# Side-chain requirements for a minibinder against a bacterial replication protein

The site considered on this bacterial replication protein poses a problem of mixed chemistry. Its largely helical surface combines lysine and arginine with small hydroxyl groups and aromatic rings, so a binder must cover nonpolar surface without stranding charges or hydrogen-bonding groups. All structures and binding effects described here are computed estimates that experiments would have to confirm.

Target sequence: MAKKLPPAKDWKSREIKDWNSHTFFAYLCDAHRQRRGIDYFSAKGIKIDVSMIKRMYDEFGKEETKMFIDECLKQYRGSAQFKVATFWFMSTYMKAQVMPDVQLAMQRQKQIAVEQDDMDDIEF

Starting binder, 66 residues: NEEDDELTPEEWIELYIEIIIEIIREIRELLQRIENSGTITEEDIRELIALLKALMFSLIELERAQ

A model of the two together, with the target as the first chain:
Amino acid sequence: MAKKLPPAKDWKSREIKDWNSHTFFAYLCDAHRQRRGIDYFSAKGIKIDVSMIKRMYDEFGKEETKMFIDECLKQYRGSAQFKVATFWFMSTYMKAQVMPDVQLAMQRQKQIAVEQDDMDDIEF
Amino acid sequence: NEEDDELTPEEWIELYIEIIIEIIREIRELLQRIENSGTITEEDIRELIALLKALMFSLIELERAQ
């Protein structure tokens, strides 16, 4: 029997494996405001945003999708026309460049964890 | 309870057609400005490249939705 989960929009209270498209959307809105200083606006509607998010985490994974959002917001250089870093902009303009970097970063995190285990076993 | 938030194949096709039309409009406006000014700036080149990459991606996604 599945355990009861916190509300889907409460991303802080859910582990990433339990995030759904609405959890990711709530995260995106909070991260965008924190990083960009303005509220997120769903230029093509929330249903499109959540559907594109779901397609991405179904294809690449939820941890990868969260890191993708984080990296896109870090790299985003707004313009007069694209002041909001929308998910459709991320998916259309940034995915081909950013997702490989995300996958490399995840591989580095796994390698660092292995190296820390090895170093902890070494006496000086 | 998660609602059914998935787009149908037809809705995906419609979405990418709208995106493609918008990108083409952006390209047309950029080319018109360049033609009117008679100059191409480094920023114009970067913007055109970004628009063309977005167009190629959107065309691939449209074909995939078929």
């Amino acid at each position: 029997m599945a355990k009861k989960l916190p509300p889907a929009k409460d991303w802080k209270s859910r582990e990433i494996k339990d995030w759904n498209s609405h959890t990711f959307f709530a995260y995106l809105c909070d991260a965008h405001r924190q990083r960009r200083g303005i509220d997120y606006f769903s230029a093509k509607g929330i249903k499109i945003d959540v559907s594109m998010i779901k397609r991405m985490y179904d294809e690449f994974g939820k941890e990868e999708t969260k890191m993708f959002i984080d990296e896109c917001l870090k790299q985003y250089r707004g313009s007069a026309q694209f002041k909001v870093a929308t998910f459709w902009f991320m998916s259309t303009y940034m995915k081909a460049q950013v997702m490989p970097d995300v996958q490399l970063a995840m591989q580095r995190q796994k390698q660092i964890a292995v190296e820390q285990d090895d170093m902890d076993d070494i006496e000086f | 309870n998660e609602e059914d938030d998935e787009l149908t194949p037809e809705e995906w096709i419609e979405l990418y057609i709208e995106i493609i039309i918008e990108i083409i409009r952006e390209i047309r406006e950029l080319l018109q400005r360049i033609e009117n000014s008679g100059t191409i700036t480094e920023e114009d080149i970067r913007e055109l490249i970004a628009l063309l990459k977005a167009l190629m991606f959107s065309l691939i996604e449209l074909e995939r939705a078929q």

Each variant is compared with the template, the best design up to that point. Replacements are always in the binder, and target residues are identified as such.

## 1. Positions 6 and 58

The first variant changes E to Y at loop position 6 and S to K at position 58, in the second helix. The starting design has no reliable placement, so neither old residue has assignable contacts.

Predicted affinity is higher, and this variant becomes the template. Y6 lies against target S21, V50, S51 and K54, hydrogen bonding to S21, while binder K58 rests on target T92. The larger side chains plausibly help seat the binder.

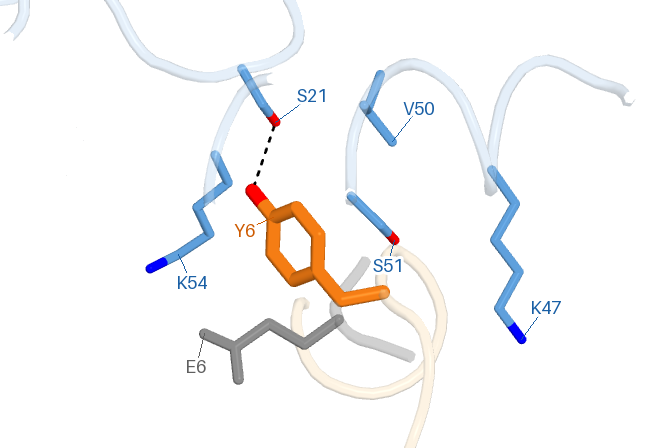
E to Y at position 6 near target S21, V50, S51 and K54, with the old side chain gray, the new one orange and target residues blue. In every panel, a dashed line is a polar contact in that particular model; the text goes by what most predictions agree on, which may be fewer bonds.

## 2. Positions 19 and 53

Next come I to Q at position 19, in the first helix, and K to L at position 53. I19 contacts target W88, whereas K53 has no persistent partner.

The pair is computed to be strongly favorable and is carried forward. Q19 keeps the ring contact and hydrogen bonds to target S91 and T92, while L53 grazes target A96 and Q97. Binder E22 gains hydrogen bonds to target W88 and Y93. Glutamine seems suited to a ring bordered by hydroxyls, although its contribution is not isolated.

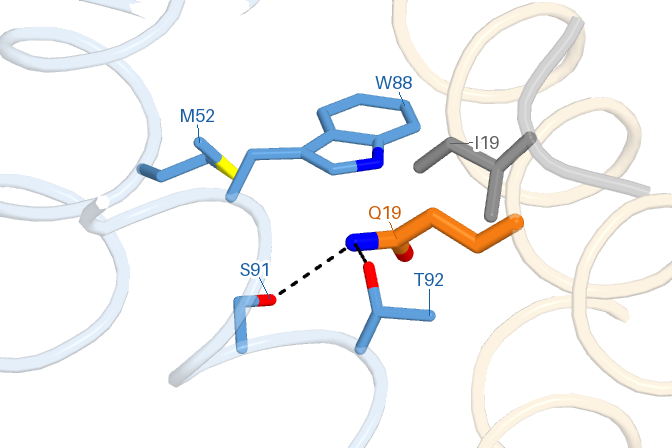
I to Q at position 19 beside target W88, S91 and T92.

## 3. Positions 7 and 18

This variant combines L to R at position 7 with E to D at position 18. L7 touches target S51 and bonds to it through the backbone; E18 forms a salt bridge with target K44 and leans on W88.

Predicted affinity is far lower, and no reliable placement remains. Arginine may be repelled by nearby target lysines, or aspartate may be too short.

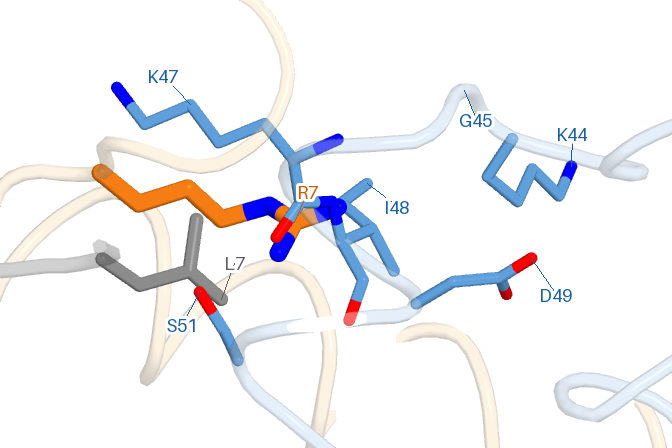
L to R at position 7, overlaid on the template's pose near target K47, I48 and S51.

## 4. Positions 18 and 57

Here E to H at position 18, beside target K44 and W88, accompanies F to A at position 57, which contacts target A96.

Predicted affinity is essentially unchanged, so the template stays. H18 retains the W88 contact without the salt bridge, and A57 only brushes target A96. Neither that bridge nor the phenyl ring appears essential.

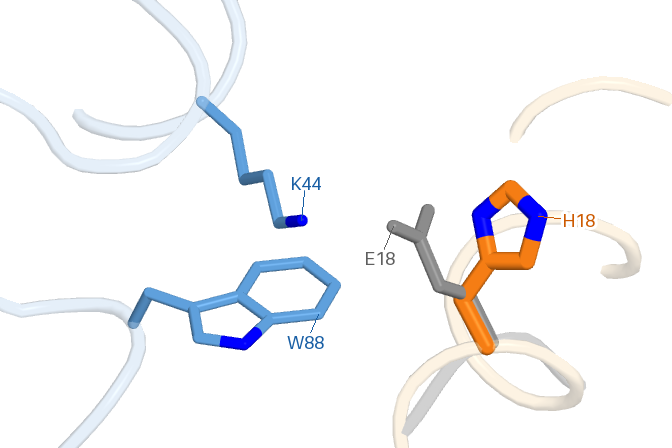
E to H at position 18 with target K44 and W88.

## 5. Positions 22 and 53

The replacements are E to I at position 22 and L to K at position 53. E22 pairs with target K44 and hydrogen bonds to W88 and Y93; L53 skims target A96 and Q97.

The combination is computed to be unfavorable. I22 still touches target W88 but cannot accept hydrogen bonds, a likely cost. Restoring lysine at 53, still marginal to the interface, may also contribute.

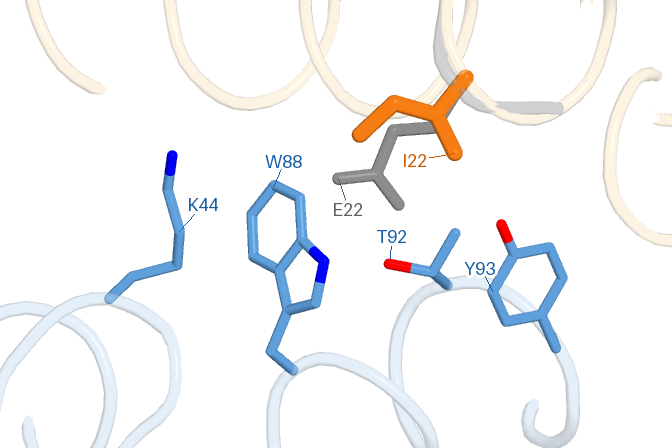
E to I at position 22 among target K44, W88 and Y93.

## 6. Positions 11 and 23

E to K at position 11, which grazes target K47, is joined by I to L at position 23, which lies against target T92 and Y93.

The computed effect is neutral. K11 brushes target I48 and L23 keeps the same partners, suggesting that either aliphatic shape serves at 23.

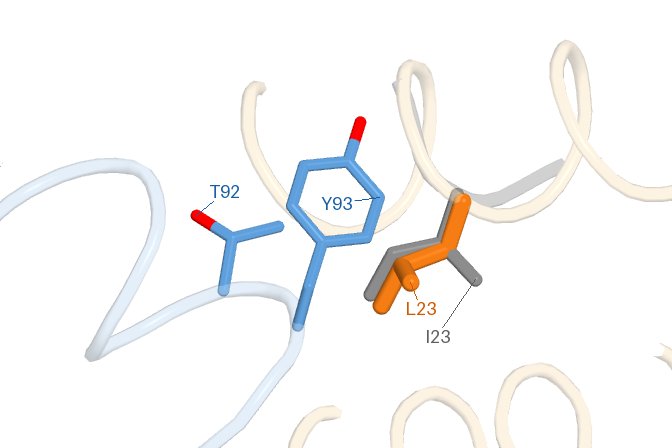
I to L at position 23 against target T92 and Y93.

## 7. Positions 5 and 6

The loop receives D to E at position 5 and Y to E at position 6. D5 lightly touches target K47, V50 and S51, while Y6 spans target S21, V50, S51 and K54.

Predicted affinity holds level. E5 remains peripheral, and E6 forms a salt bridge with target K54, though it approaches target D58. The ion pair may offset the lost ring contacts.

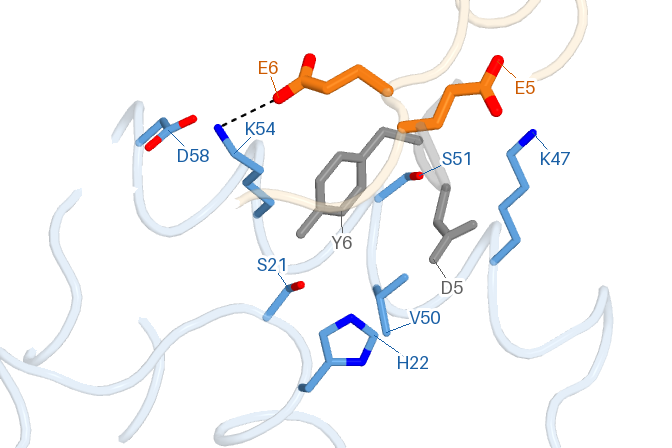
Y to E at position 6 and D to E at position 5 near target K47, S51, K54 and D58.

## 8. Positions 6 and 58

This variant carries Y to L at position 6 and K to Y at position 58. In the template, Y6 hydrogen bonds to target S21, and K58 to target S91, including its backbone.

Predicted affinity is much lower. L6 keeps contact with target V50, S51 and K54 but makes no polar bond. Y58 bonds to target T92 instead of S91, and binder L15 and E18 leave target W88. Tyrosine at 58 may displace the helices, although leucine could share the responsibility.

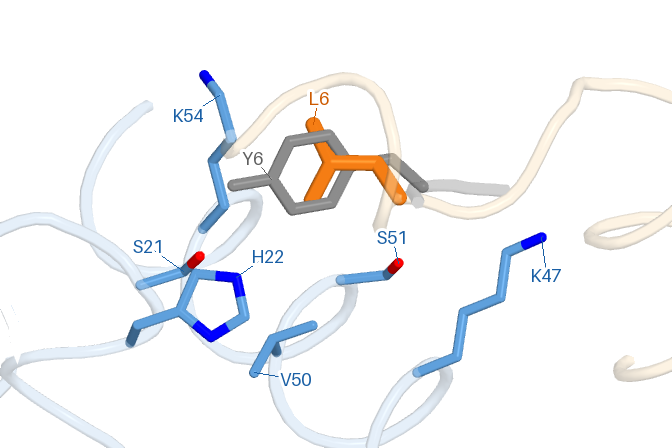
Y to L at position 6 near target S21, V50, S51 and K54.

## 9. Positions 2, 36 and 57

The replacements are E to N at position 2, N to E at position 36 and F to D at position 57. Only F57 has a steady partner, target A96.

The set is computed to be favorable and enters the template. D57 forms a salt bridge with target K95, while N2 and E36 make no lasting contact. Charge pairing is the likeliest explanation, especially since K95 lies close to the binder's own positive K58.

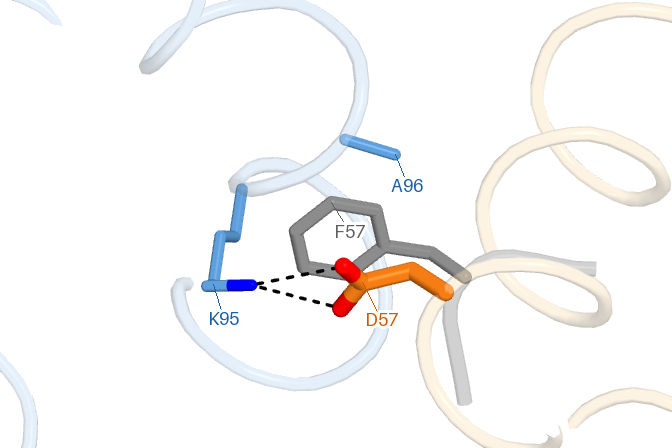
F to D at position 57 beside target K95 and A96.

## 10. Positions 3, 12 and 61

E to Q at position 3 accompanies W to Y at position 12 and E to W at position 61. E3 has no steady partner, W12 covers target S51, M52 and R55, and E61 pairs with target K95 near E59.

Predicted affinity is far lower, and the binder sits differently. Y12 moves to target F89, Y93, M94 and Q97, while W61 takes up target M52 and W88. Relocating the large ring may encourage this rearrangement.

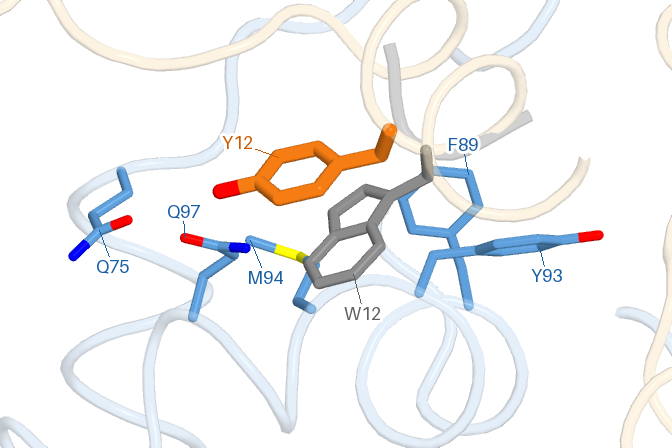
W to Y at position 12, with the old binder overlaid on the new pose, near target F89, Y93, M94 and Q97.

## 11. Positions 15 and 19

This variant has L to V at position 15, which contacts target M52 and W88, and Q to M at position 19, which bonds to target S91 and T92.

The result is computed to be neutral. V15 touches only target W88, and M19 lies along W88 and T92 without hydrogen bonding. A flexible nonpolar chain can apparently stand in for glutamine.

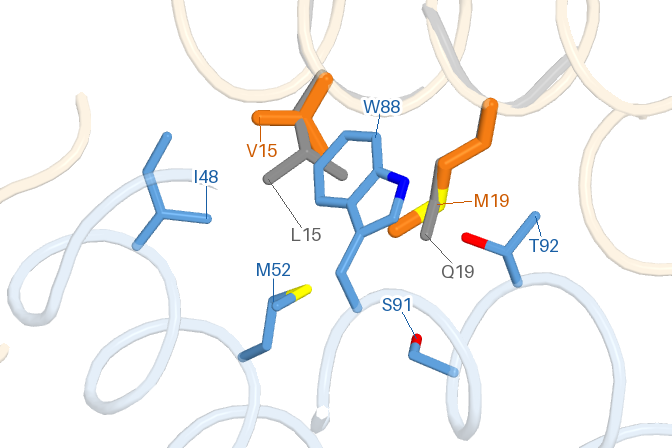
Q to M at position 19 and L to V at position 15 near target M52, W88 and T92.

## 12. Positions 1, 4 and 54

N to P at position 1, D to T at position 4 and A to V at position 54 are made together. N1 lacks steady contacts, D4 grazes target K47, and A54 skims target T92, Y93 and A96.

Predicted affinity is lower. V54 presses on target Y93, T4 brushes target K54, and binder L7 loses its backbone bond. Crowding at 54 is possible, but the contacts do not settle the cause.

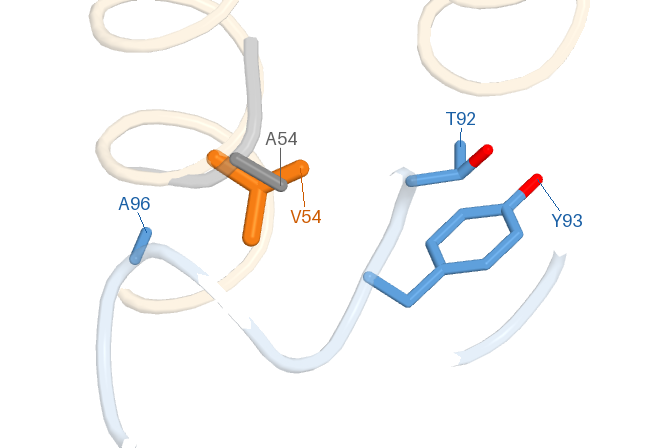
A to V at position 54 facing target T92, Y93 and A96.

## 13. Positions 3, 16 and 58

Here the replacements are E to Q at the noncontacting position 3, Y to N at position 16 and K to R at position 58. Y16 hydrogen bonds to target R55, and K58 to target S91.

The variant is computed to be unfavorable. N16 no longer reaches the target, and R58 loses the S91 bonding while remaining near target K95. Reach and shape seem to matter beyond polarity or charge.

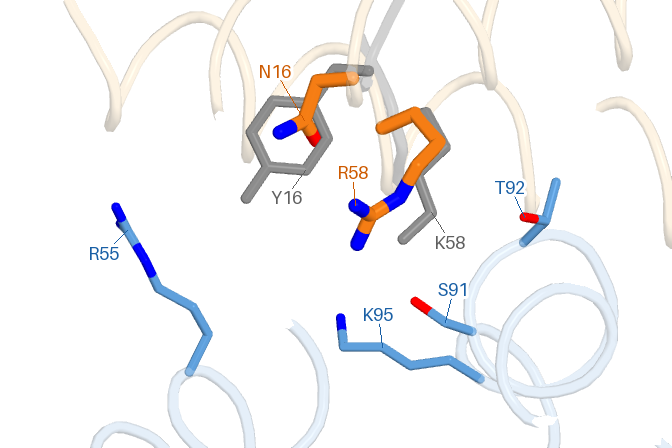
K to R at position 58 and Y to N at position 16 with target R55, S91 and K95.

## 14. Positions 15 and 19

L to V at position 15 is now paired with Q to I at position 19. Both template residues contact target W88, and Q19 also bonds to target S91 and T92.

Predicted affinity is much lower. I19 touches target W88 and T92, but binder E22 loses its K44 salt bridge and its packing against W88 on the target. Only position 19 differs from variant 11, where methionine also lacks hydrogen bonds, so isoleucine's branching near the backbone is the probable problem.

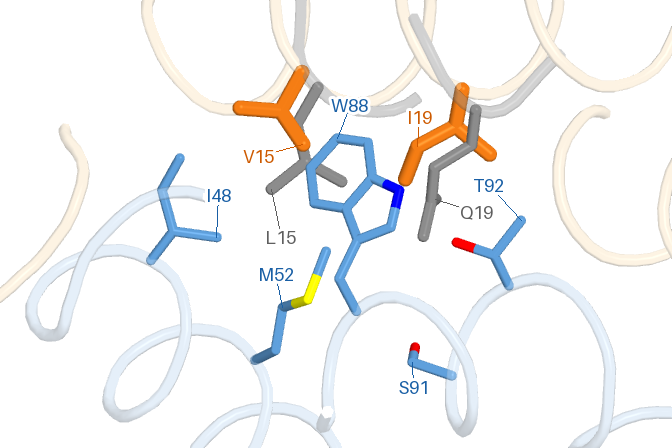
Q to I at position 19 and L to V at position 15 near target W88, S91 and T92.

## 15. Positions 1, 18 and 58

N to Y at the free position 1 accompanies E to K at position 18 and K to E at position 58. E18 engages target K44 and W88, and K58 engages target S91.

These changes are computed to be strongly unfavorable. K18 loses steady contact, perhaps repelled by target K44. E58 merely grazes target T92, and binder Q19 also loses its bond to target S91.

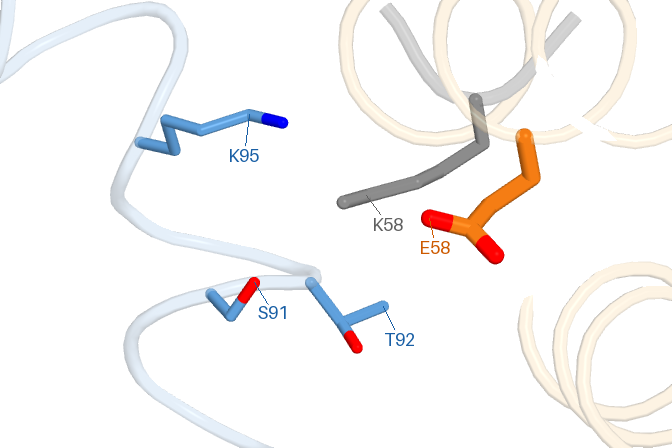
K to E at position 58 near target S91, T92 and K95.

## 16. Positions 5, 15 and 22

The variant combines D to Y at position 5, L to V at position 15 and E to D at position 22. D5 skims the target around K47, L15 contacts target M52 and W88, and E22 links target K44, W88 and Y93.

Predicted affinity is about the same. Y5 rests on target K47, and V15 keeps W88. D22 retains only the hydrogen bond to target W88, which may be the interaction that matters most there.

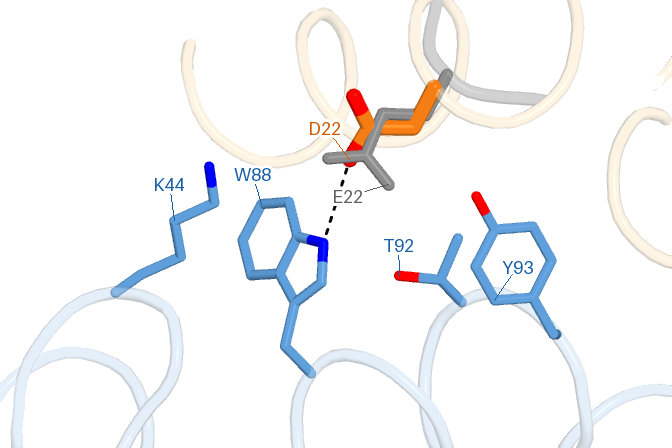
E to D at position 22 among target K44, W88 and Y93.

## 17. Positions 3 and 11

E to L at position 3, which has no steady partner, comes with E to K at position 11, which brushes target K47.

Predicted affinity is far lower, with no dependable placement. The contacts do not explain this, and K11 is tolerated in variant 6. Losing further negative charge opposite a basic surface is one possibility.

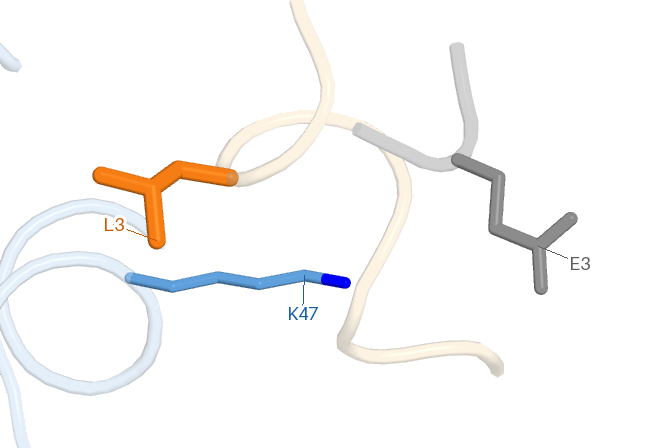
E to L at position 3, overlaid on the template's pose, with target K47.

## 18. Positions 4 and 15

D to L at position 4 removes a residue grazing target K47, and L to I at position 15 alters one touching target M52 and W88.

No appreciable change is computed. L4 makes no lasting contact, while I15 keeps target W88 and trades M52 for I48. This patch seems to accept several aliphatic shapes.

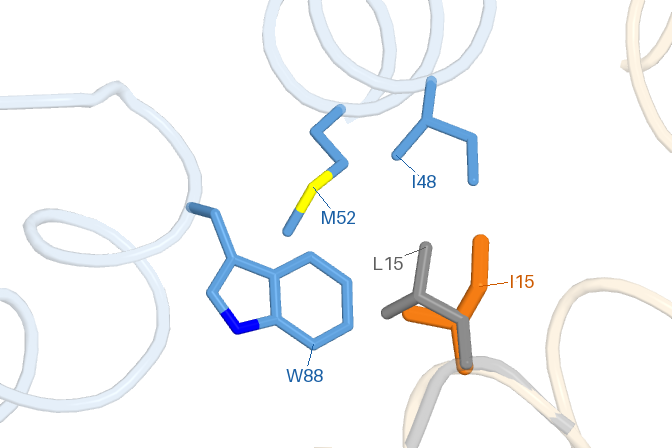
L to I at position 15 among target I48, M52 and W88.

## 19. Positions 7, 12 and 22

The replacements are L to D at position 7, W to F at position 12 and E to Y at position 22. L7 contacts target K47 and S51, W12 covers target S51, M52 and R55, and E22 bonds to target K44, W88 and Y93.

The combination is computed to be highly unfavorable. D7 scarcely reaches target S51, F12 loses target M52, and Y22 touches target W88 without polar bonds. Binder L15 and E18 also leave that ring, so several losses probably add up.

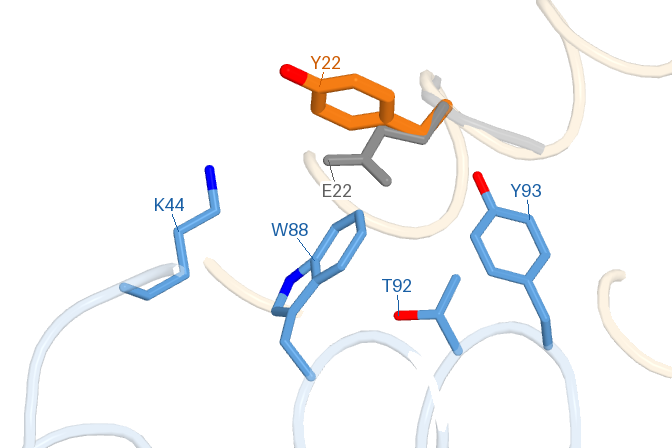
E to Y at position 22 beside target K44, W88 and Y93.

## What the target wants from a binder

The best design is variant 9, which carries Y6, K58, Q19, L53, N2, E36 and D57 into the starting sequence. Its interface is confidently modelled, and its predicted affinity is far higher than at the start.

Final binder: NNEDDYLTPEEWIELYIEQIIEIIREIRELLQRIEESGTITEEDIRELIALLLALMDKLIELERAQ

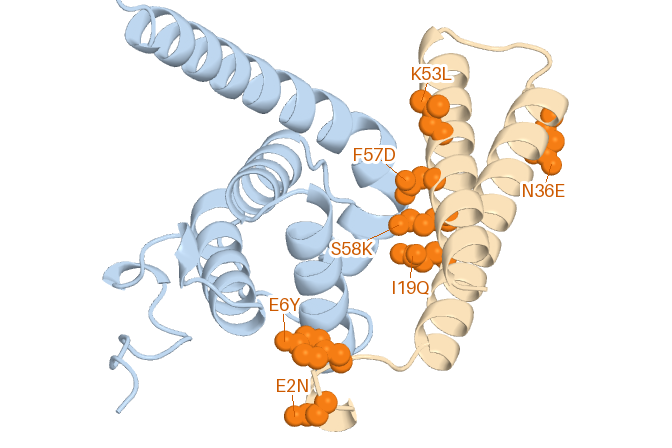
The final complex, with the target pale blue, the binder pale orange and side chains that differ from the start as orange spheres.

The predictions favor a first helix built around target W88, with an aliphatic residue at 15, glutamine or methionine at 19, and a carboxylate at 22 that bonds to the ring's NH. Glutamate or histidine serves at 18, and isoleucine or leucine at 23. Toward target S51 and R55, they favor keeping binder L7, W12 and Y16, with tyrosine or glutamate at 6. On the second helix, they favor lysine at 58 for target S91 and acidic residues at 57 and 61 for target K95.

The clearest thing to avoid is isoleucine at 19. Charged residues at 7, aspartate or lysine at 18, smaller rings at 12, loss of the carboxylate at 22, replacement of K58 and heavy loss of N-terminal acidity also accompany lower predicted affinity. These occur only alongside other replacements, so their individual costs remain uncertain.